The target was a carboxymuconolactone decarboxylase family protein from Actinomycetes.

Target sequence: MPPCAHSAAPDAGPGTPDRPITSTTISLVQLRAGQIVGSTYLAILHAGNLRTAGESEERIAAVATWRDAPYFTDAERAALALVEAVLRPGGAG

Starting nanobody, numbered sequentially along the chain: DVQLVESGGGLVQPGGSLRLSCAASESILNIILIAWYRQGPGEQRELVAVILIGGITKYADSVKGRFTISRDNAKNMVYLLMSNLRPEDTAVYYCNRNLSDPWGQGTQVTVSS

A model of the two together, with the target as the first chain:
Amino acid sequence: MPPCAHSAAPDAGPGTPDRPITSTTISLVQLRAGQIVGSTYLAILHAGNLRTAGESEERIAAVATWRDAPYFTDAERAALALVEAVLRPGGAG
Amino acid sequence: DVQLVESGGGLVQPGGSLRLSCAASESILNIILIAWYRQGPGEQRELVAVILIGGITKYADSVKGRFTISRDNAKNMVYLLMSNLRPEDTAVYYCNRNLSDPWGQGTQVTVSS
């Protein structure tokens, strides 16, 4: 068990679960939503926003198969999972 | 930390309409999705409608064509307009963010003649 390295000093240490959703995560979510609903317009728009923000083509392309890709943080994966659960019929999660 | 509070419930006759409100304590522009759930007497809570941050919506089959979810970013409000209400729509309605936040008190909707 790791010692609570943050108990020795006052800091914003580990117990900080909530972070504001980043603009990158919003664009990833919106790209994936566009893909699921079949909107070429939304998919192009949000892929472009990611590209303009400096995201790699590998990450952008991997959004469609995010479950199997190594390019996403746990927070990004959680956000993508929310979109899948809501928009996919039958949402067998 | 965003707080969500439901309101707008009441007693209505079959065929009637109500608009529920979900008031957020801060900007809803940072919330991936807001959803309305309902729980009838002795039933499990079920998802009714969802609105995503980009505006895409989804509805349970039981309410499609009768309920409309919408958002007003300037007022930090999400609404559920319920039309052509039926007795089986009787429930406590809850709004929730990201499908996993703690539940609020909800707002009671009762459809009865």
């Amino acid at each position: 068990m790791p010692p609570c390295a943050h108990s020795a000093a006052p800091d914003a240490g580990p117990g900080t679960p909530d972070r504001p959703i980043t603009s990158t995560t919003i664009s990833l979510v919106q790209l994936r939503a566009g893909q699921i609903v079949g909107s070429t317009y939304l998919a192009i728009l949000h892929a472009g926003n990611l590209r303009t923000a400096g995201e790699s083509e590998e990450r952008i392309a991997a959004v469609a198969t995010w479950r199997d890709a190594p390019y996403f943080t746990d927070a990004e994966r959680a956000a993508l999972a929310l979109v899948e659960a809501v928009l996919r019929p039958g949402g067998a999660g | 930390d965003v707080q969500l509070v439901e309101s707008g419930g009441g007693l209505v006759q079959p065929g009637g309409s109500l608009r529920l409100s979900c008031a957020a304590s801060e900007s809803i522009l940072n919330i991936i999705l807001i959803a309305w759930y309902r729980q009838g007497p002795g039933e499990q809570r079920e998802l009714v409608a969802v609105i995503l941050i980009g505006g895409i919506t989804k509805y349970a089959d039981s309410v499609k064509g009768r309920f409309t979810i919408s958002r007003d970013n300037a007022k930090n409000m999400v609404y559920l307009l319920m039309s052509n209400l039926r007795p089986e729509d009787t429930a406590v309605y809850y709004c929730n963010r990201n499908l996993s936040d703690p539940w609020g008190q909800g707002t009671q909707v009762t459809v009865s003649s």

All structures and binding effects described here were computed, and would need to be confirmed by experiment.

## Step 1: G54Q

The first swap put glutamine in place of the binder's Gly54, a CDR2 residue that only grazed the target's Gln30. The variant ranked worse than the starting nanobody, which remained the working design. The model could not place it reliably on the target. Glycine takes little room and allows unusual backbone angles, and either property may have mattered here.

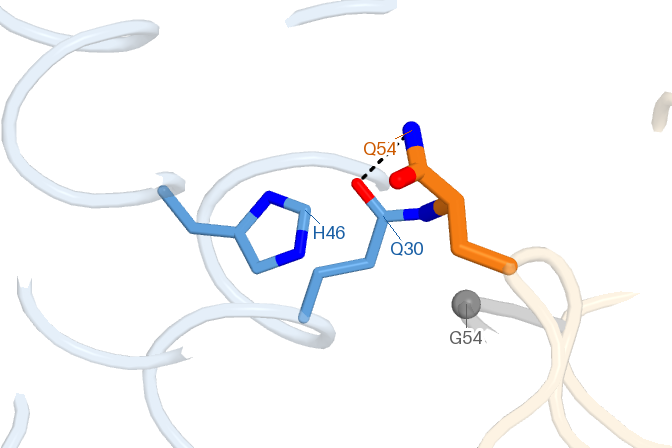
G54Q is shown near target Gln30 and His46, with the old residue in gray, the new side chain in orange and the target's residues in blue. In every panel, a dashed line is a polar contact in that particular model; the discussion ignores those that don't recur across predictions.

## Step 2: I53V/G54S

This step paired a serine at position 54 with a shorter side chain at binder Ile53, which lay against target Ile26 and Gln30. Predicted affinity fell, and both swaps were dropped. No dependable complex emerged. Valine may have lost hydrophobic contact, or serine may have disturbed the loop, but the effects could not be separated.

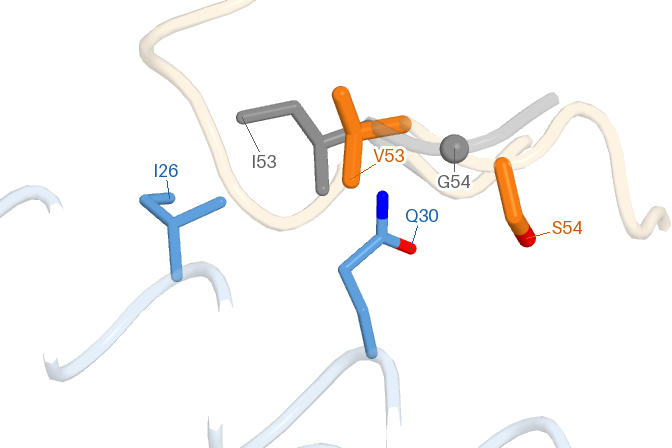
I53V/G54S is shown with target Ile26 and Gln30.

## Step 3: L33G

Leu33, in the binder's CDR1, rested on the target's helical residues Leu82 and Val86. Replacing it with glycine gave a poorer predicted binder. Its position on the target was uncertain, but removing the side chain probably left a gap over this hydrophobic patch.

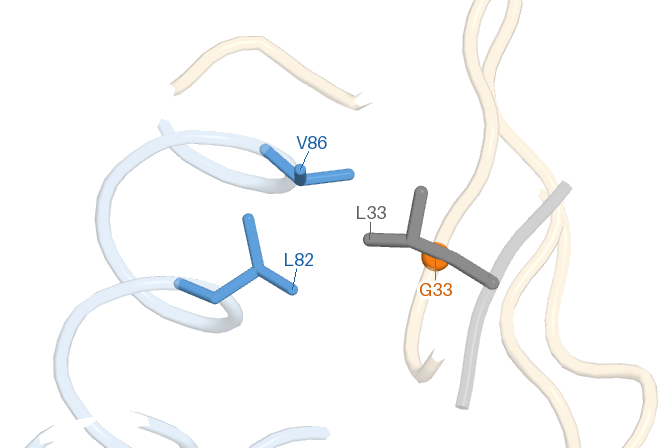
L33G is shown beside target Leu82 and Val86.

## Step 4: L33M

The same leucine was swapped for methionine, offering target Leu82 and Val86 a longer, unbranched hydrophobic chain. By the model, this variant was less likely to bind, so leucine stayed. There was no trustworthy structure to inspect. Hydrophobicity alone was apparently insufficient, perhaps because the flexible methionine cost more to hold in place.

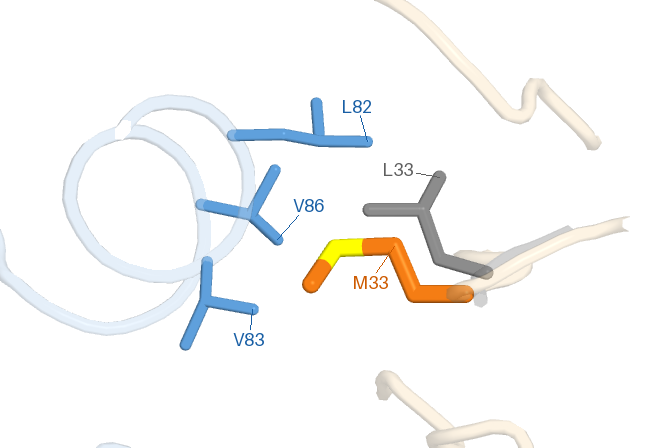
L33M is shown with target Leu82, Val83 and Val86.

## Step 5: L52W

Binder Leu52 in CDR2, which touched target Leu87, became tryptophan. The predicted loss was large, and the swap was rejected. The model found no convincing way to seat the variant. A plausible explanation was that the broad indole ring needed more room than the target's helices allowed.

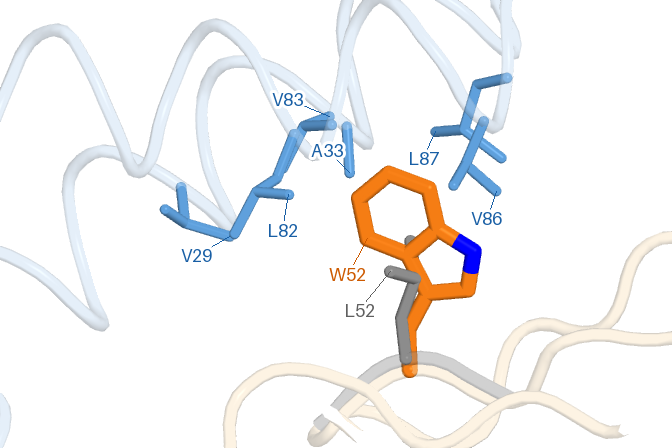
L52W is laid onto the earlier design's pose, among target Val29, Ala33, Leu82, Val83, Val86 and Leu87.

## Step 6: N30H/N98R

Two binder asparagines changed together: Asn30 in CDR1, which brushed target Ile21, and Asn98 in CDR3, which lay against target Leu82. The variant ranked better and became the working design.

His30 met target Pro20, Arg98 kept the contact with Leu82, and the nanobody shifted on the target. Binder Leu33, Val50 and Ile53 now reached target Val83, Leu87 and Ile21, respectively. Meanwhile, binder Lys58 lost its hydrogen bond to the backbone of target Val86, and binder Leu99 left Leu82 and Val86. The new hydrophobic packing may have outweighed these losses, though this step alone could not credit either swap.

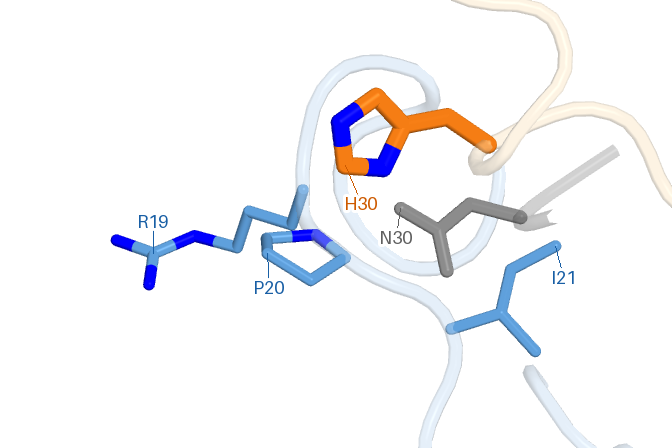
N30H is shown beside target Arg19, Pro20 and Ile21.

## Step 7: L33K/I53L

Lysine replaced binder Leu33, which now covered target Leu82, Val83 and Val86, while leucine replaced binder Ile53 next to target Ile21 and Ile26. Predicted affinity fell sharply, and neither swap was kept. The binding geometry was unresolved. Burying a charge among hydrophobic side chains seemed the likelier cause, although the altered branching at position 53 may have contributed.

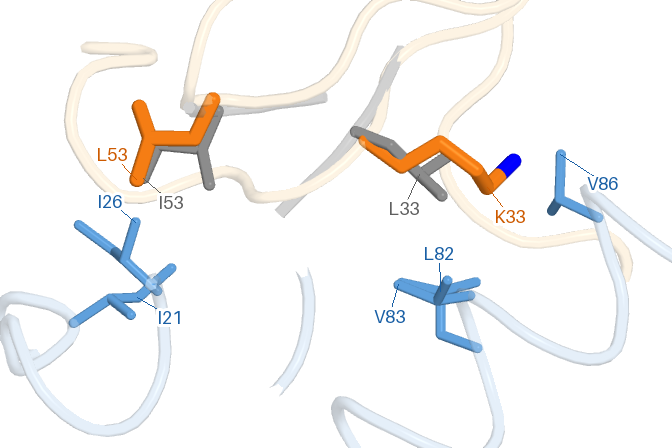
L33K/I53L is laid onto the earlier design's pose, with target Ile21, Ile26, Leu82, Val83 and Val86.

## Step 8: G54V

In the working design, the backbone of Gly54 formed a hydrogen bond with target Gln30. Swapping this glycine for valine made a much poorer predicted binder, which was set aside. It could not be positioned with confidence. Valine branches close to the backbone and may have distorted the loop shape that supported the bond.

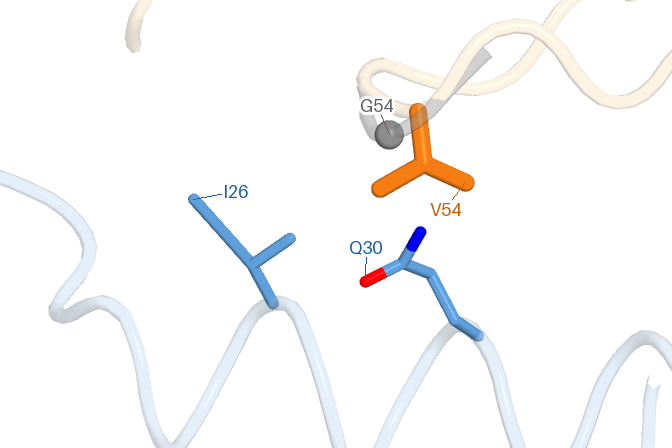
G54V is shown near target Ile26 and Gln30.

## Step 9: L99R

Leu99 in the binder's CDR3, by now resting against target Ala85, was changed to arginine. The result was a predicted gain, and the swap was carried forward. Arg99 made no lasting contact with the target, so the contacts did not explain the improvement. A charged side chain may simply have suited a position at the edge of the interface.

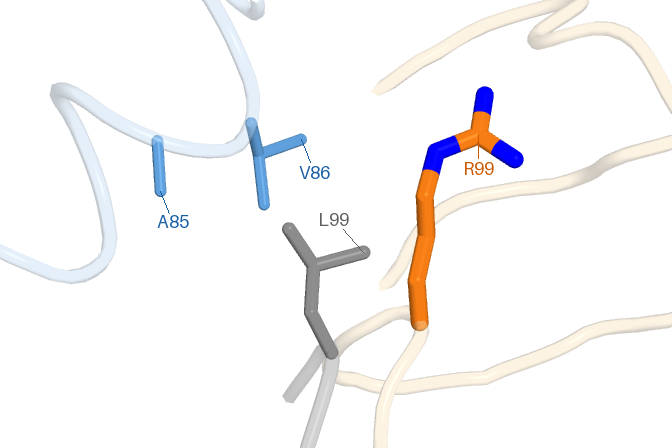
L99R is shown with target Ala85 and Val86.

## Step 10: I32T/L52W

Threonine replaced binder Ile32, which touched target Ile21, Ala79 and Leu82. Tryptophan again replaced binder Leu52, now nestled among target Val29, Gln30, Val83 and Leu87. The pair ranked far worse and was discarded. No reliable arrangement was found. L52W had caused a large predicted loss alone and could have done so again, leaving the cost of the smaller, more polar threonine unknown.

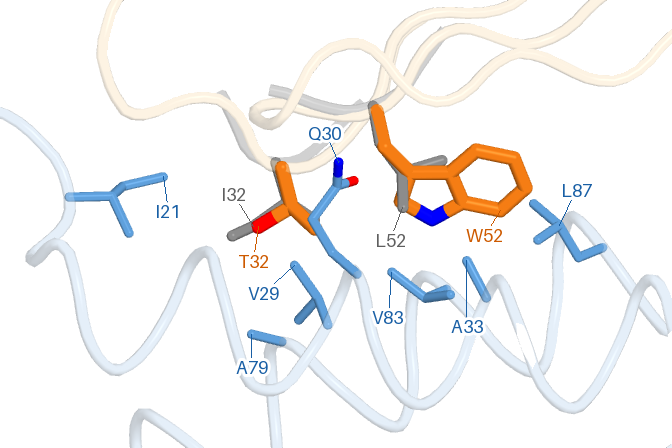
I32T/L52W is laid onto the earlier design's pose, with target Ile21, Val29, Gln30, Ala33, Ala79, Val83 and Leu87.

## Step 11: L52F/G55D

Binder Leu52, in the same niche, became phenylalanine, and binder Gly55, which skimmed target Gln30, became aspartate. The model judged this variant far less likely to bind, and the working design stood. The variant's contacts could not be established. A loss with another aromatic residue supported the idea of crowding at position 52, but the new charge or lost flexibility at position 55 could also have been responsible.

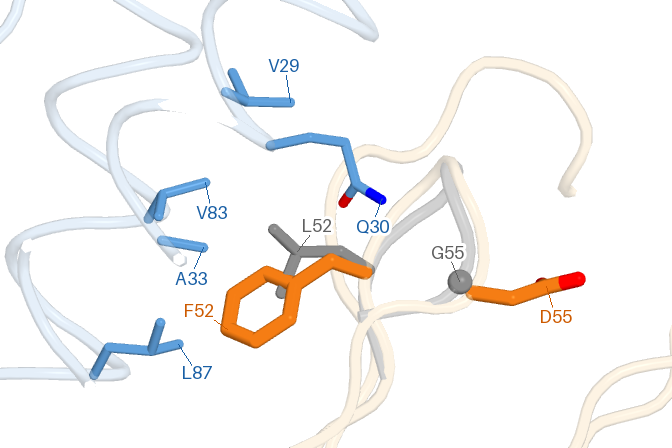
L52F/G55D is laid onto the earlier design's pose, with target Val29, Gln30, Ala33, Val83 and Leu87.

## Step 12: L29V/I56V/K58Y

This step changed three binder residues. Leu29 shared a backbone-to-backbone hydrogen bond with target Ile21, and Ile56 touched target Gln30, Ala33 and Leu42. Lys58 lay along target Val37 and Leu87, hydrogen bonding to the latter's backbone. Together the swaps produced a predicted loss and were not retained.

Val29 had no stable target contact, and Tyr58 kept the packing but not the hydrogen bond. Val56 touched target Gln30, Leu42 and His46 and made a backbone hydrogen bond with Gln30, while binder Leu47 reached target Val86. The lost bonds may have mattered more than these additions, although no swap was isolated.

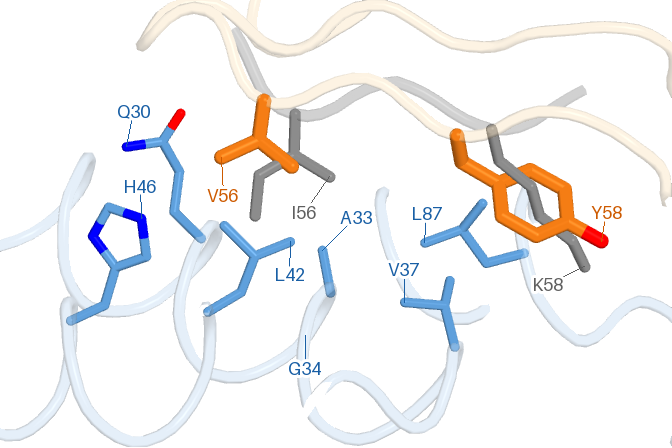
I56V/K58Y is shown with target Gln30, Ala33, Gly34, Val37, Leu42, His46 and Leu87.

## Step 13: H30N

Binder His30 touched target Asp18 and Pro20 and hydrogen bonded to the backbone of Arg19. When the original asparagine was restored, predicted affinity rose, and the reversion joined the working design. Asn30 made only glancing contact with the target loop from Asp18 to Ile21, so the contacts offered no explanation. The result hinted that N98R had driven the gain in step 6, though position 99 had changed in between.

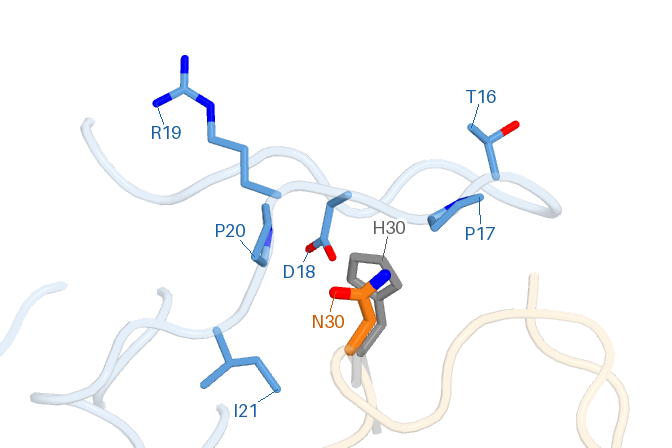
H30N is shown beside the target segment from Thr16 to Ile21.

## Step 14: I31M

Methionine replaced Ile31, a binder CDR1 residue that scarcely reached target Ile21. Predicted affinity was essentially unchanged, and the working design kept isoleucine. Met31 made the same faint contact, suggesting that this side chain contributed little to the interface.

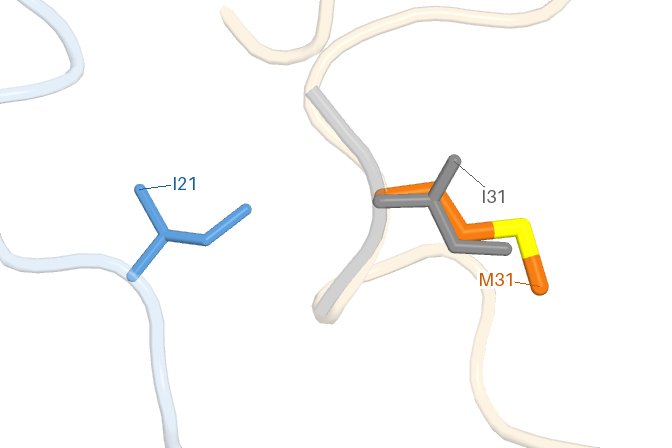
I31M is shown near target Ile21.

## Step 15: I31M/I56F/R98G

I31M was next combined with swaps at binder Ile56, which contacted target Gln30, Ala33 and Leu42, and binder Arg98, which now only grazed target Leu82. The combination was a better predicted binder, and all three swaps were adopted.

Phe56 spread across target Ala33, Val37, Leu42 and Leu87, whereas Met31 and Gly98 stayed at the fringes of target Ile21 and Leu82. Binder Val50 and Leu52 lost contact with Leu87, and Leu52 also left target Gln30. The aromatic ring plausibly filled this hydrophobic surface more completely. I31M had been neutral alone, but the effects of I56F and R98G remained entangled.

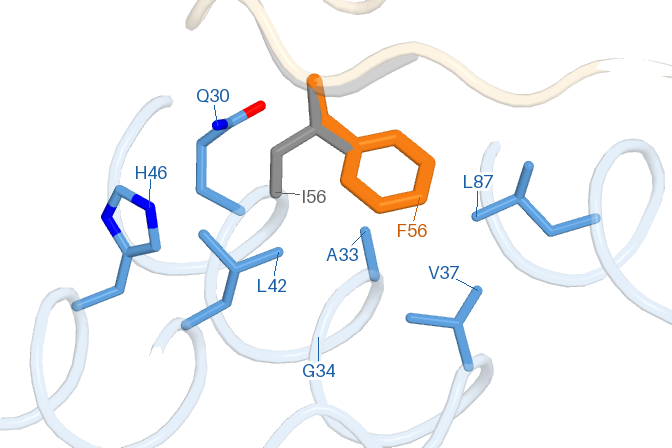
I56F is shown among target Gln30, Ala33, Gly34, Val37, Leu42, His46 and Leu87.

## Step 16: G54R

Arginine replaced binder Gly54, whose backbone still hydrogen bonded to target Gln30. A large predicted loss followed, and glycine was retained. Arg54 lay against target Ile26 and Gln30, but the hydrogen bond disappeared, and binder Leu52 lost contact with target Val29 and Val83. As with the other swaps here, adding a side chain probably kept the loop from seating closely.

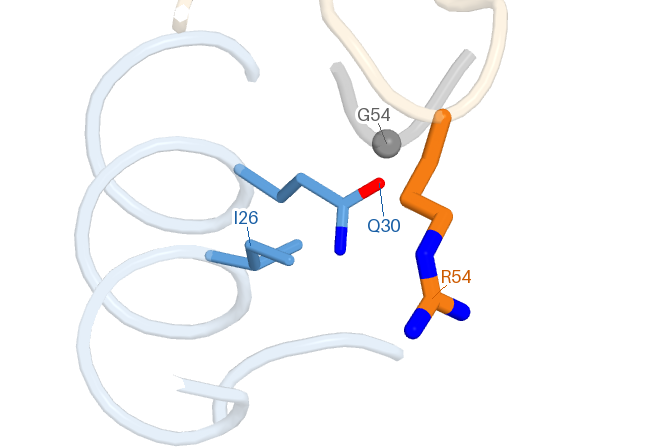
G54R is shown with target Ile26 and Gln30.

## Step 17: L33F

Binder Leu33, still covering target Leu82, Val83 and Val86, became phenylalanine. The variant ranked about the same, so the working design was left as it was.

Phe33 held Leu82 and Val86 but not Val83. Binder Glu26 gained a salt bridge with target Arg19, while binder Leu52 left target Val29 and binder Lys58 lost its hydrogen bond to the backbone of target Leu87. These changes may have offset one another, with the rigid ring substituting for leucine better than methionine had.

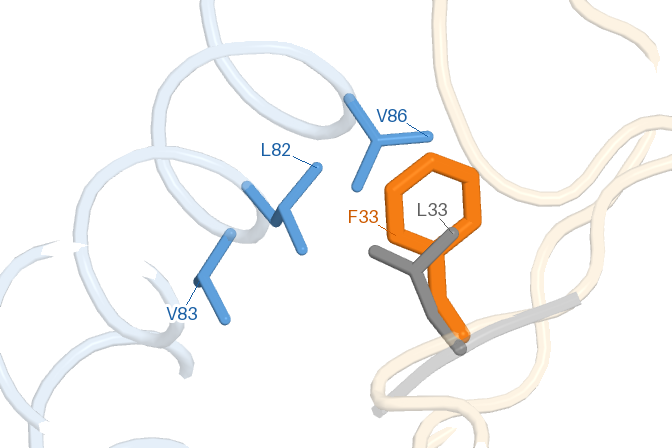
L33F is shown beside target Leu82, Val83 and Val86.

## The resulting design

The best design came from step 15. It differed from the start by I31M/I56F/N98G/L99R and ranked far better, with a confidently predicted interface.

Final sequence: DVQLVESGGGLVQPGGSLRLSCAASESILNMILIAWYRQGPGEQRELVAVILIGGFTKYADSVKGRFTISRDNAKNMVYLLMSNLRPEDTAVYYCNRGRSDPWGQGTQVTVSS

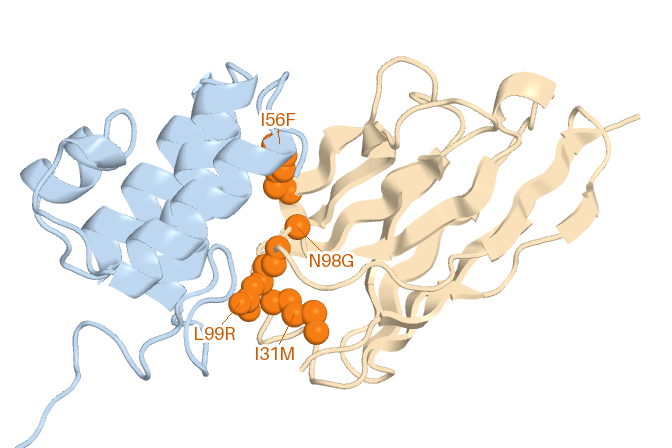
The whole final complex is shown with the target in pale blue, the binder in pale orange and the side chains that differ from the start as orange spheres.

## What the predictions favored

The predictions favored a binder that covered the target's hydrophobic helices, mainly with CDR1 and CDR2. Binder Ile32 bridged target Ile21, Ala79 and Leu82, while Leu33 covered target Leu82, Val83 and Val86, joined at Val86 by binder Leu47 and Val50. Position 33 accepted leucine or phenylalanine. Binder Leu52 and Ile53 supplied medium-sized aliphatic chains for target Val29, Val83 and Ile26, and the best design placed an aromatic ring at position 56. Hydrogen bonds came from binder Gly54 to target Gln30 and from binder Lys58 to the backbone of target Leu87. Outside this core, the model preferred asparagine to histidine at binder position 30 and arginine to leucine at 99.

The predictions argued against replacing binder Gly54, putting tryptophan at 52, or using glycine or methionine at 33. Phenylalanine at 52 and lysine at 33 also looked unfavorable, although each was tested only alongside another swap.